# Fitting a nanobody to a putative TonB box-like protein

This site on a putative TonB box-like protein poses a problem of mixed chemistry. Acidic and basic side chains share the surface with threonines, histidines and aromatic rings, so a binder has to cover nonpolar atoms while compensating the polar groups it strips of water.

Target sequence: MFYRHYKGNDYYVLGVVKQGVNPEKAKGYLSATHTETGHVQPVFLYENGFHANIDDSLILYIDTQGNYWLRPEEMFFEYVEVDGQSVRRFTPFNPRTMGGN

Starting nanobody: QVQLQESGGGLVQAGGSLRLSCAASEHPPDDTRLGWFRQAPGKEREFVAAISQRGGYTYYADSVKGRFTISRDNAKRTQYLQMSSLKPEDTAVYYCAAILLIEDYGGESFEYYWGQGTQVTVSS

Backbone model:
């Protein structure tokens, strides 16, 4: 699902990352950067989702330059104050309705 | 520009404890994360601990889990690293860090603001 950050950048959310890694179920991995620590870590690709060695609920998303990110789920969906107004940190959008066909 | 000053380093015997402090010169931007890194002689600087600015979540390197605790006091603009059960391999210069996630036009990147470092020496 596409999201727009309140500072204007666009991102694509791949899903929620689940705790716990079983190497026998992993079909591959990607490297993602944690927004709160700067730590680069593997996110393992399962048949039905994403798993990592984590102790928080994280959103996995990709920027327009192809970099993968991990952000705490609560922070991803929170509101921030911009010019005295409460706005979403990330707002979902449909690129077909906002950018045309 | 945020400037960081560490304190609390020193010499301690194995099994002992130290508390490191890091004071910020000004309130950092909302996007700033706070952390500790260390560098032993002849090694690269390595991550030790971090605390999220929102939610109070803490993150630790595997080598220090269960022994080190990071915390913060936002009113004092200060973060702390409580180190317990210290080992000789914890000997390093410890750096406080403010980690700014830049989310402007063109994607995401990190900017690091480092303190000067404080020496921790653990004798056997």

The structures and every effect on binding described here come from a structure prediction model, with no measurement at the bench. Numbering runs sequentially along each chain, without an antibody convention. Each mutant is built on and compared with the current lead, initially the starting nanobody, which the model cannot place reliably on the target.

## 1. D31W+R33K

D31W+R33K ranks lower than the starting nanobody. In CDR1, an acid becomes a bulky indole and arginine becomes lysine. Neither design docks convincingly, so contacts cannot explain the drop.

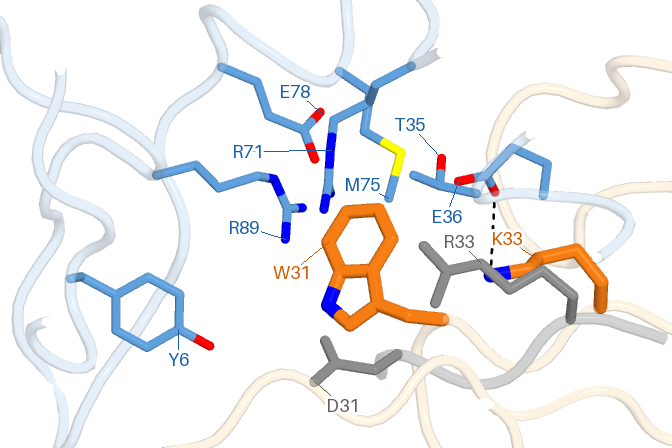
D31W+R33K near target Y6, E36 and R71, with old side chains gray, new ones orange and target residues blue. Each close-up shows one of several predicted models, with close polar atoms joined by dashes; the text follows the consensus of the predictions, so the two can differ.

## 2. Y59D

Y59D leaves the ranking about where it was and is not kept. The new CDR2 aspartate is modelled against target T37 and H39, hydrogen bonding to both, but these contacts bring no net advantage.

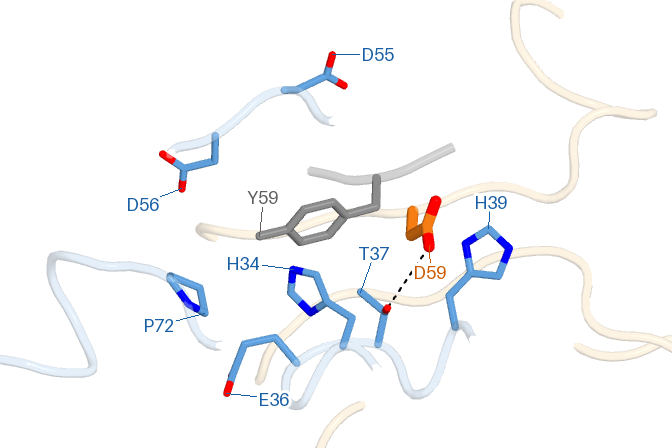
Y59D with target H34, E36, T37 and H39.

## 3. L101W+F110M

L101W+F110M ranks lower and is dropped. CDR3 gains an aromatic side chain at one position and loses one at another, and the binding geometry remains unresolved.

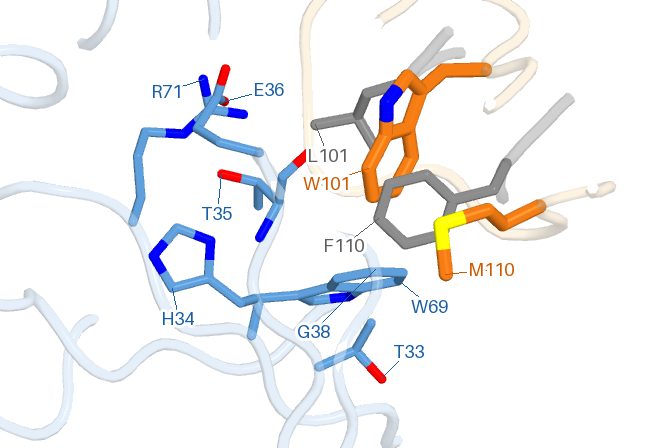
L101W+F110M beside target T35, G38, W69 and R71.

## 4. I99T+D104L

With I99T+D104L, the ranking is essentially unchanged. One CDR3 position becomes more polar and another more hydrophobic, with no dependable placement to interpret. The starting sequence stays.

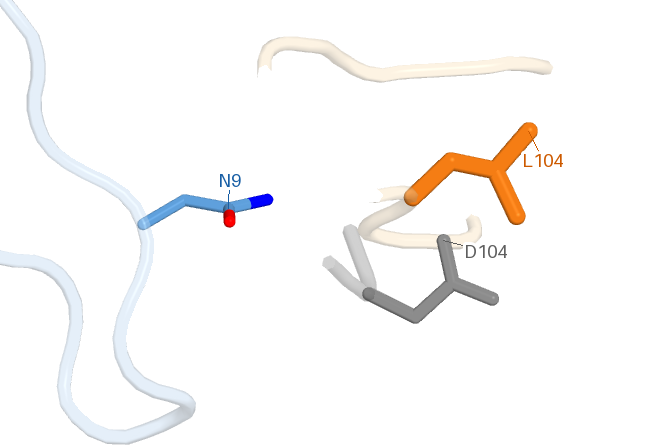
D104L next to target N9.

## 5. D31T+Y59K+S109D

The triple mutant D31T+Y59K+S109D ranks lower and is discarded. It alters charge in all three CDRs, but its orientation is uncertain and no single mutation can be blamed.

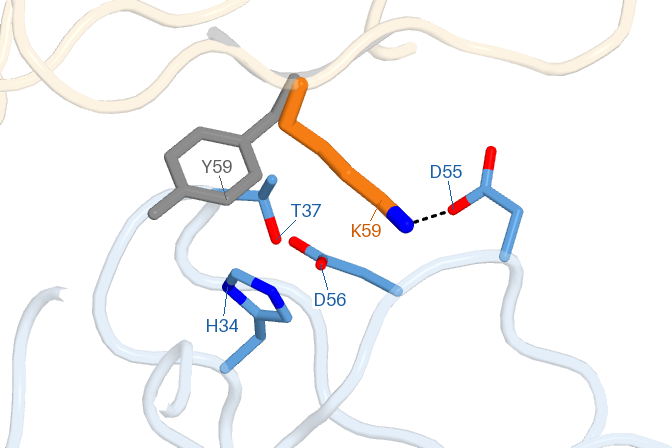
Y59K near target H34, T37, D55 and D56, with the old binder superimposed on the new pose.

## 6. R33E+Y105L

R33E+Y105L also ranks lower, leaving the starting nanobody as the current lead. It reverses a CDR1 charge and removes a CDR3 ring, again without trustworthy contacts to account for the result.

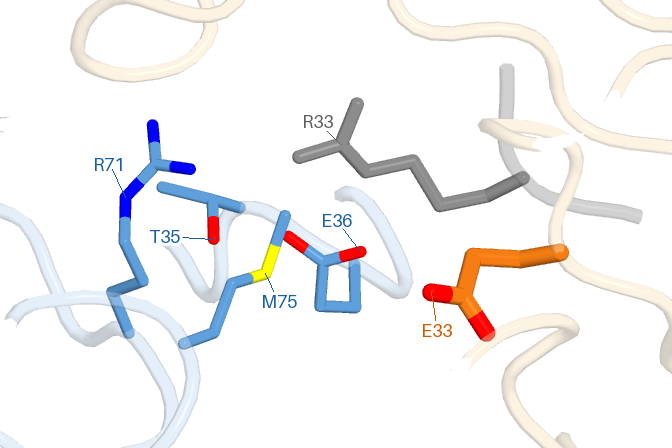
R33E with target T35, E36, R71 and M75.

## 7. E108H

E108H ranks higher and becomes the current lead. The nanobody now has a defined pose, in which the CDR3 histidine hydrogen bonds to target Y11, Y61 and R71 and nestles against Y11, Y61 and W69. An imidazole probably suits this aromatic patch because it combines a flat face with hydrogen bonding, and costs less to desolvate than a carboxylate.

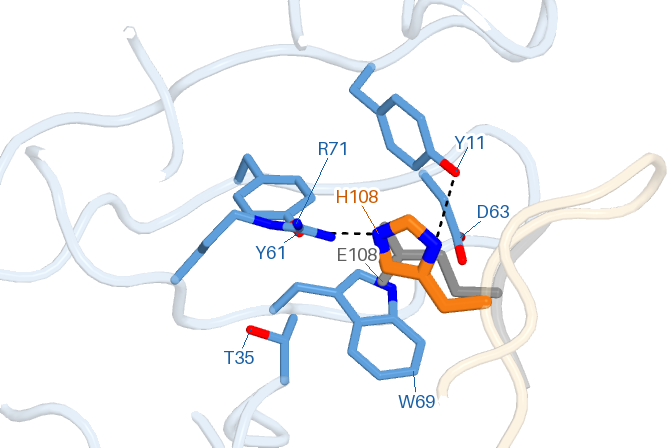
E108H among target Y11, Y61, W69 and R71.

## 8. G55Y

G55Y ranks higher again and is carried forward. The CDR2 glycine has no persistent partner, whereas tyrosine lies against target M75 and E78 and hydrogen bonds to E78 and R89.

Elsewhere, binder D31 loses its salt bridge to target K7, binder Y57 its packing against target E74, and binder E103 its backbone hydrogen bond to target N9. The tyrosine's contacts apparently outweigh these losses.

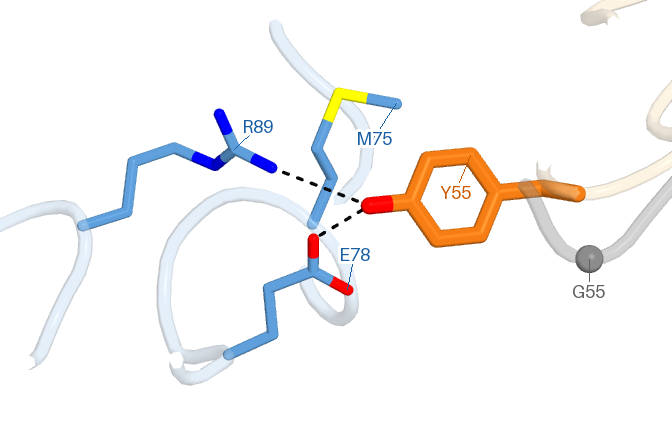
G55Y beside target M75, E78 and R89.

## 9. L101S+D104P

L101S+D104P ranks far lower and is rejected. In the current lead, binder L101 rests on target T35 and binder D104 makes a backbone hydrogen bond to target N9; the mutant can no longer be placed reliably. Serine removes nonpolar bulk, while proline restricts the backbone and lacks an amide hydrogen. Either could unsettle CDR3.

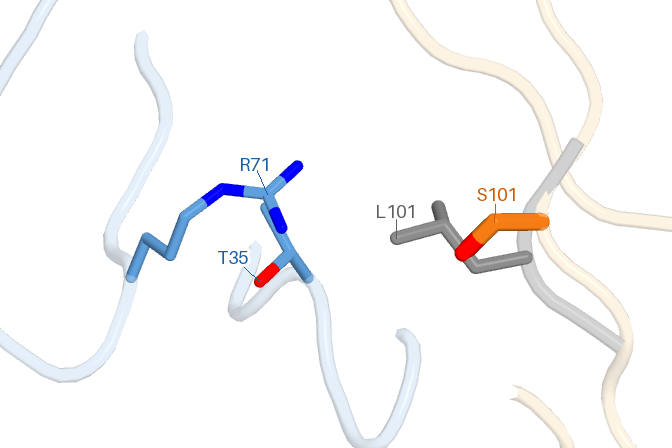
L101S near target T35 and R71.

## 10. L100K+Y105E+Y112F

L100K+Y105E+Y112F ranks higher, and all three CDR3 mutations are kept. Position 100 has no stable target contact before or after. Position 105 gives up packing against target G8 but retains its backbone hydrogen bond to N9. The ring at 112, which grazes target T37 and G38 as tyrosine, now grazes only T37. These contacts do not explain the gain.

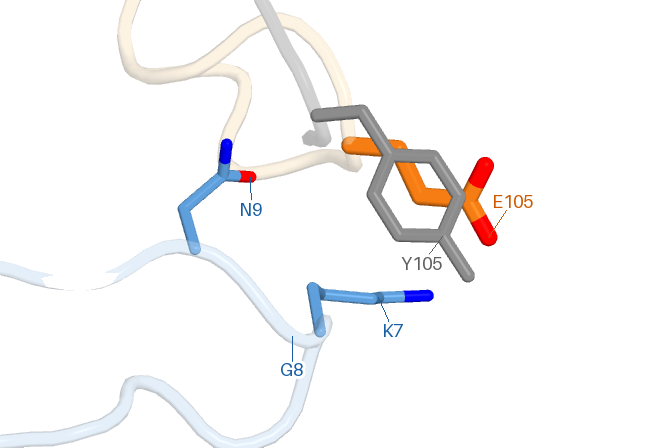
Y105E alongside target K7, G8 and N9.

## 11. S52N+L101F

S52N+L101F ranks higher and takes over as the current lead. In CDR2, serine only brushes target E36, while the longer asparagine hydrogen bonds to it. In CDR3, phenylalanine preserves leucine's packing against target T35. Meanwhile, target R71 loses its hydrogen bond to binder H108 and sits close to the similarly charged binder R33. The new bond or the larger ring could be responsible for the improvement, but their effects are not separated.

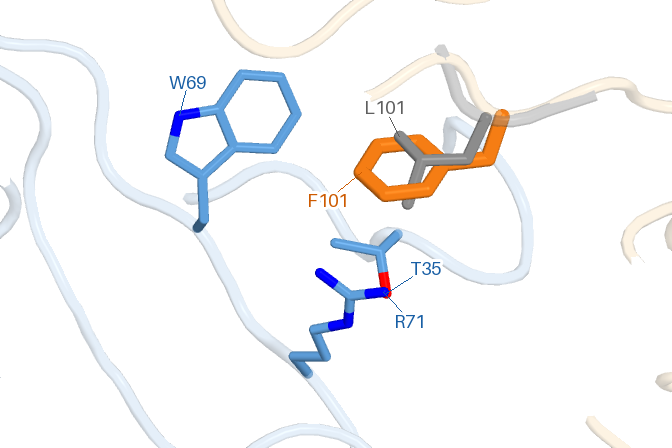
L101F with target T35, W69 and R71.

## 12. G106N+F110I

G106N+F110I moves the design higher, and both mutations stay. Position 106 only skims target N9 in either form. Isoleucine at 110 keeps contact with target T35, G38 and W69 but lets go of T33.

Binder F101 now also reaches target W69 and R71, and binder A50 meets target T37, although binder E105 loses its backbone hydrogen bond to target N9. A smaller residue at 110 may let its neighbors settle closer, though N106 could also reshape the loop.

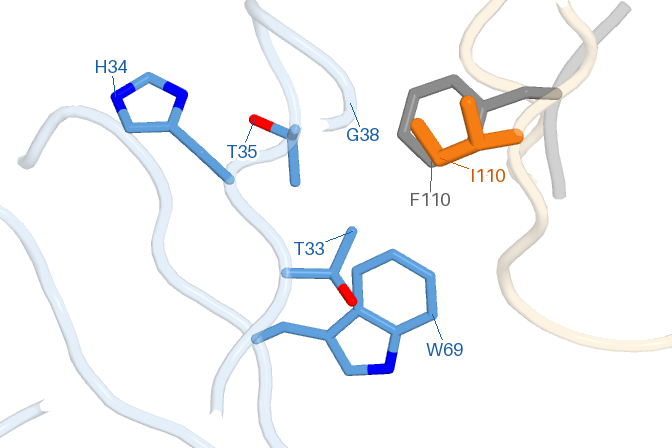
F110I near target T33, T35, G38 and W69.

## 13. Y57W+S109N

Y57W+S109N ranks about level with the current lead and is not adopted. The CDR2 tyrosine hydrogen bonds to target E74 and leans on M75; tryptophan trades that bond for broader packing over P72, E74 and M75, plausibly an even exchange. Binder position 109 stays at the fringe of target W69.

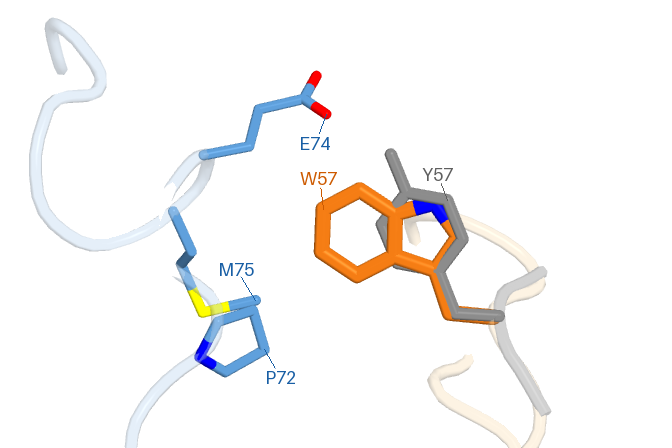
Y57W beside target P72, E74 and M75.

## 14. R33Y

R33Y ranks far lower, so arginine stays. In CDR1, R33 packs against target E36 and forms a salt bridge with it. Tyrosine still packs and hydrogen bonds there, but carries no charge, and binder Y55 also loses its packing against target E78. This single mutation suggests that the ion pair is worth much more than relief from any repulsion by target R71.

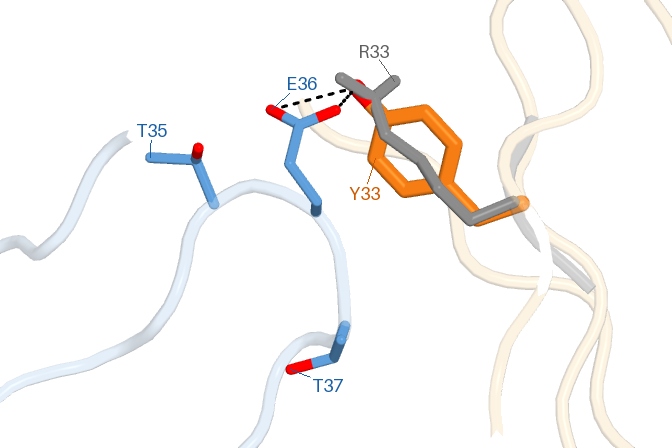
R33Y with target T35, E36 and T37.

## 15. Y57F

Y57F makes no appreciable difference to the ranking, and the current lead stands. Removing the hydroxyl breaks the hydrogen bond to target E74 while the ring remains on M75. Together with the tryptophan mutant, this implies that the bond is dispensable when aromatic packing is preserved.

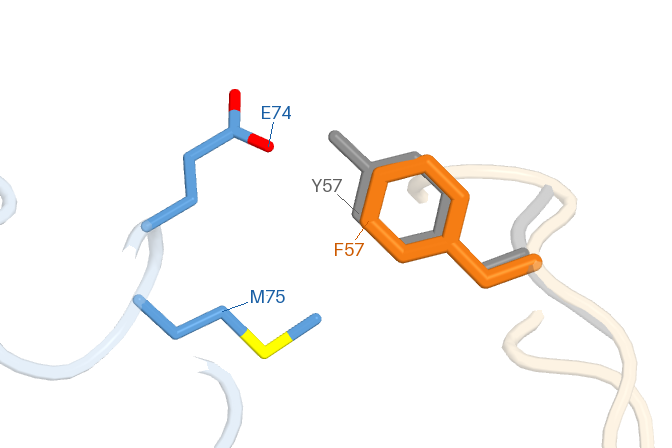
Y57F next to target E74 and M75.

## 16. F101N+N106S

F101N+N106S ranks far lower and is set aside. Asparagine at 101 still touches target T35 but loses the ring's packing against W69 and R71. Position 106 remains marginal, while a backbone hydrogen bond to target N9 shifts from binder G107 to D104. Loss of the ring is the likelier cause, echoing the L101S mutant, although neither polar replacement is tested alone.

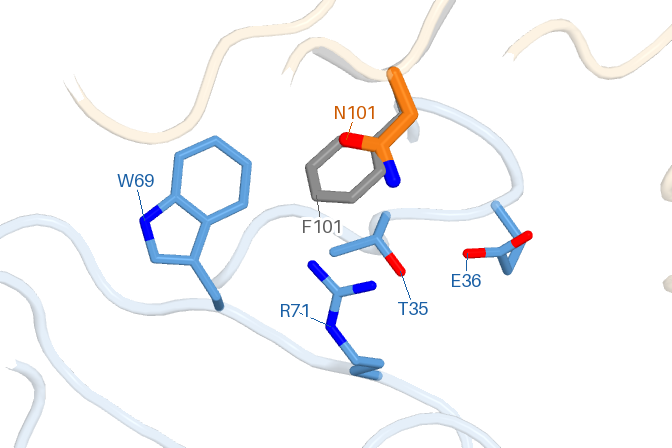
F101N among target T35, E36, W69 and R71.

## The resulting design

The best design is mutant 12, which carries S52N+G55Y+L100K+L101F+Y105E+G106N+E108H+F110I+Y112F. It ranks far higher than the starting nanobody, and its interface is predicted with confidence.

Final sequence: QVQLQESGGGLVQAGGSLRLSCAASEHPPDDTRLGWFRQAPGKEREFVAAINQRYGYTYYADSVKGRFTISRDNAKRTQYLQMSSLKPEDTAVYYCAAIKFIEDENGHSIEFYWGQGTQVTVSS

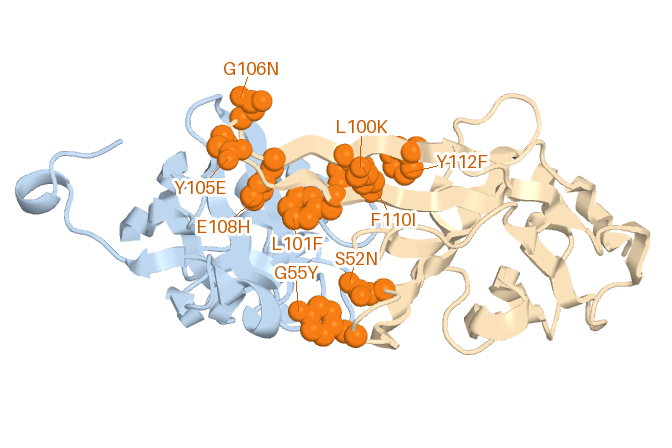
The final complex, with the target pale blue, the binder pale orange and side chains that differ from the start as orange spheres.

## What the target wants

The predictions favor a CDR3 that covers the target's aromatic patch and neighboring T35. Histidine at binder position 108 packs and hydrogen bonds against target Y11 and Y61, while hydrophobic residues at 101 and 110 share target T35 and W69. Binder E103 adds salt bridges to target R71 and R89, though it is never varied.

Around target E36, the favored arrangement is a binder arginine at 33 with a hydrogen-bonding asparagine at 52. Target M75 suits aromatic rings at binder positions 55 and 57: tyrosine at 55 also bonds to target E78, whereas 57 tolerates different rings. Binder F47, A50, Y59 and I99 surround target T37, and framework K65 pairs with target D55, although the individual value of these contacts is not established.

The predictions argue against giving up the positive charge at 33. More tentatively, because the mutations come in pairs, they also disfavor small polar residues at 101 and proline at 104.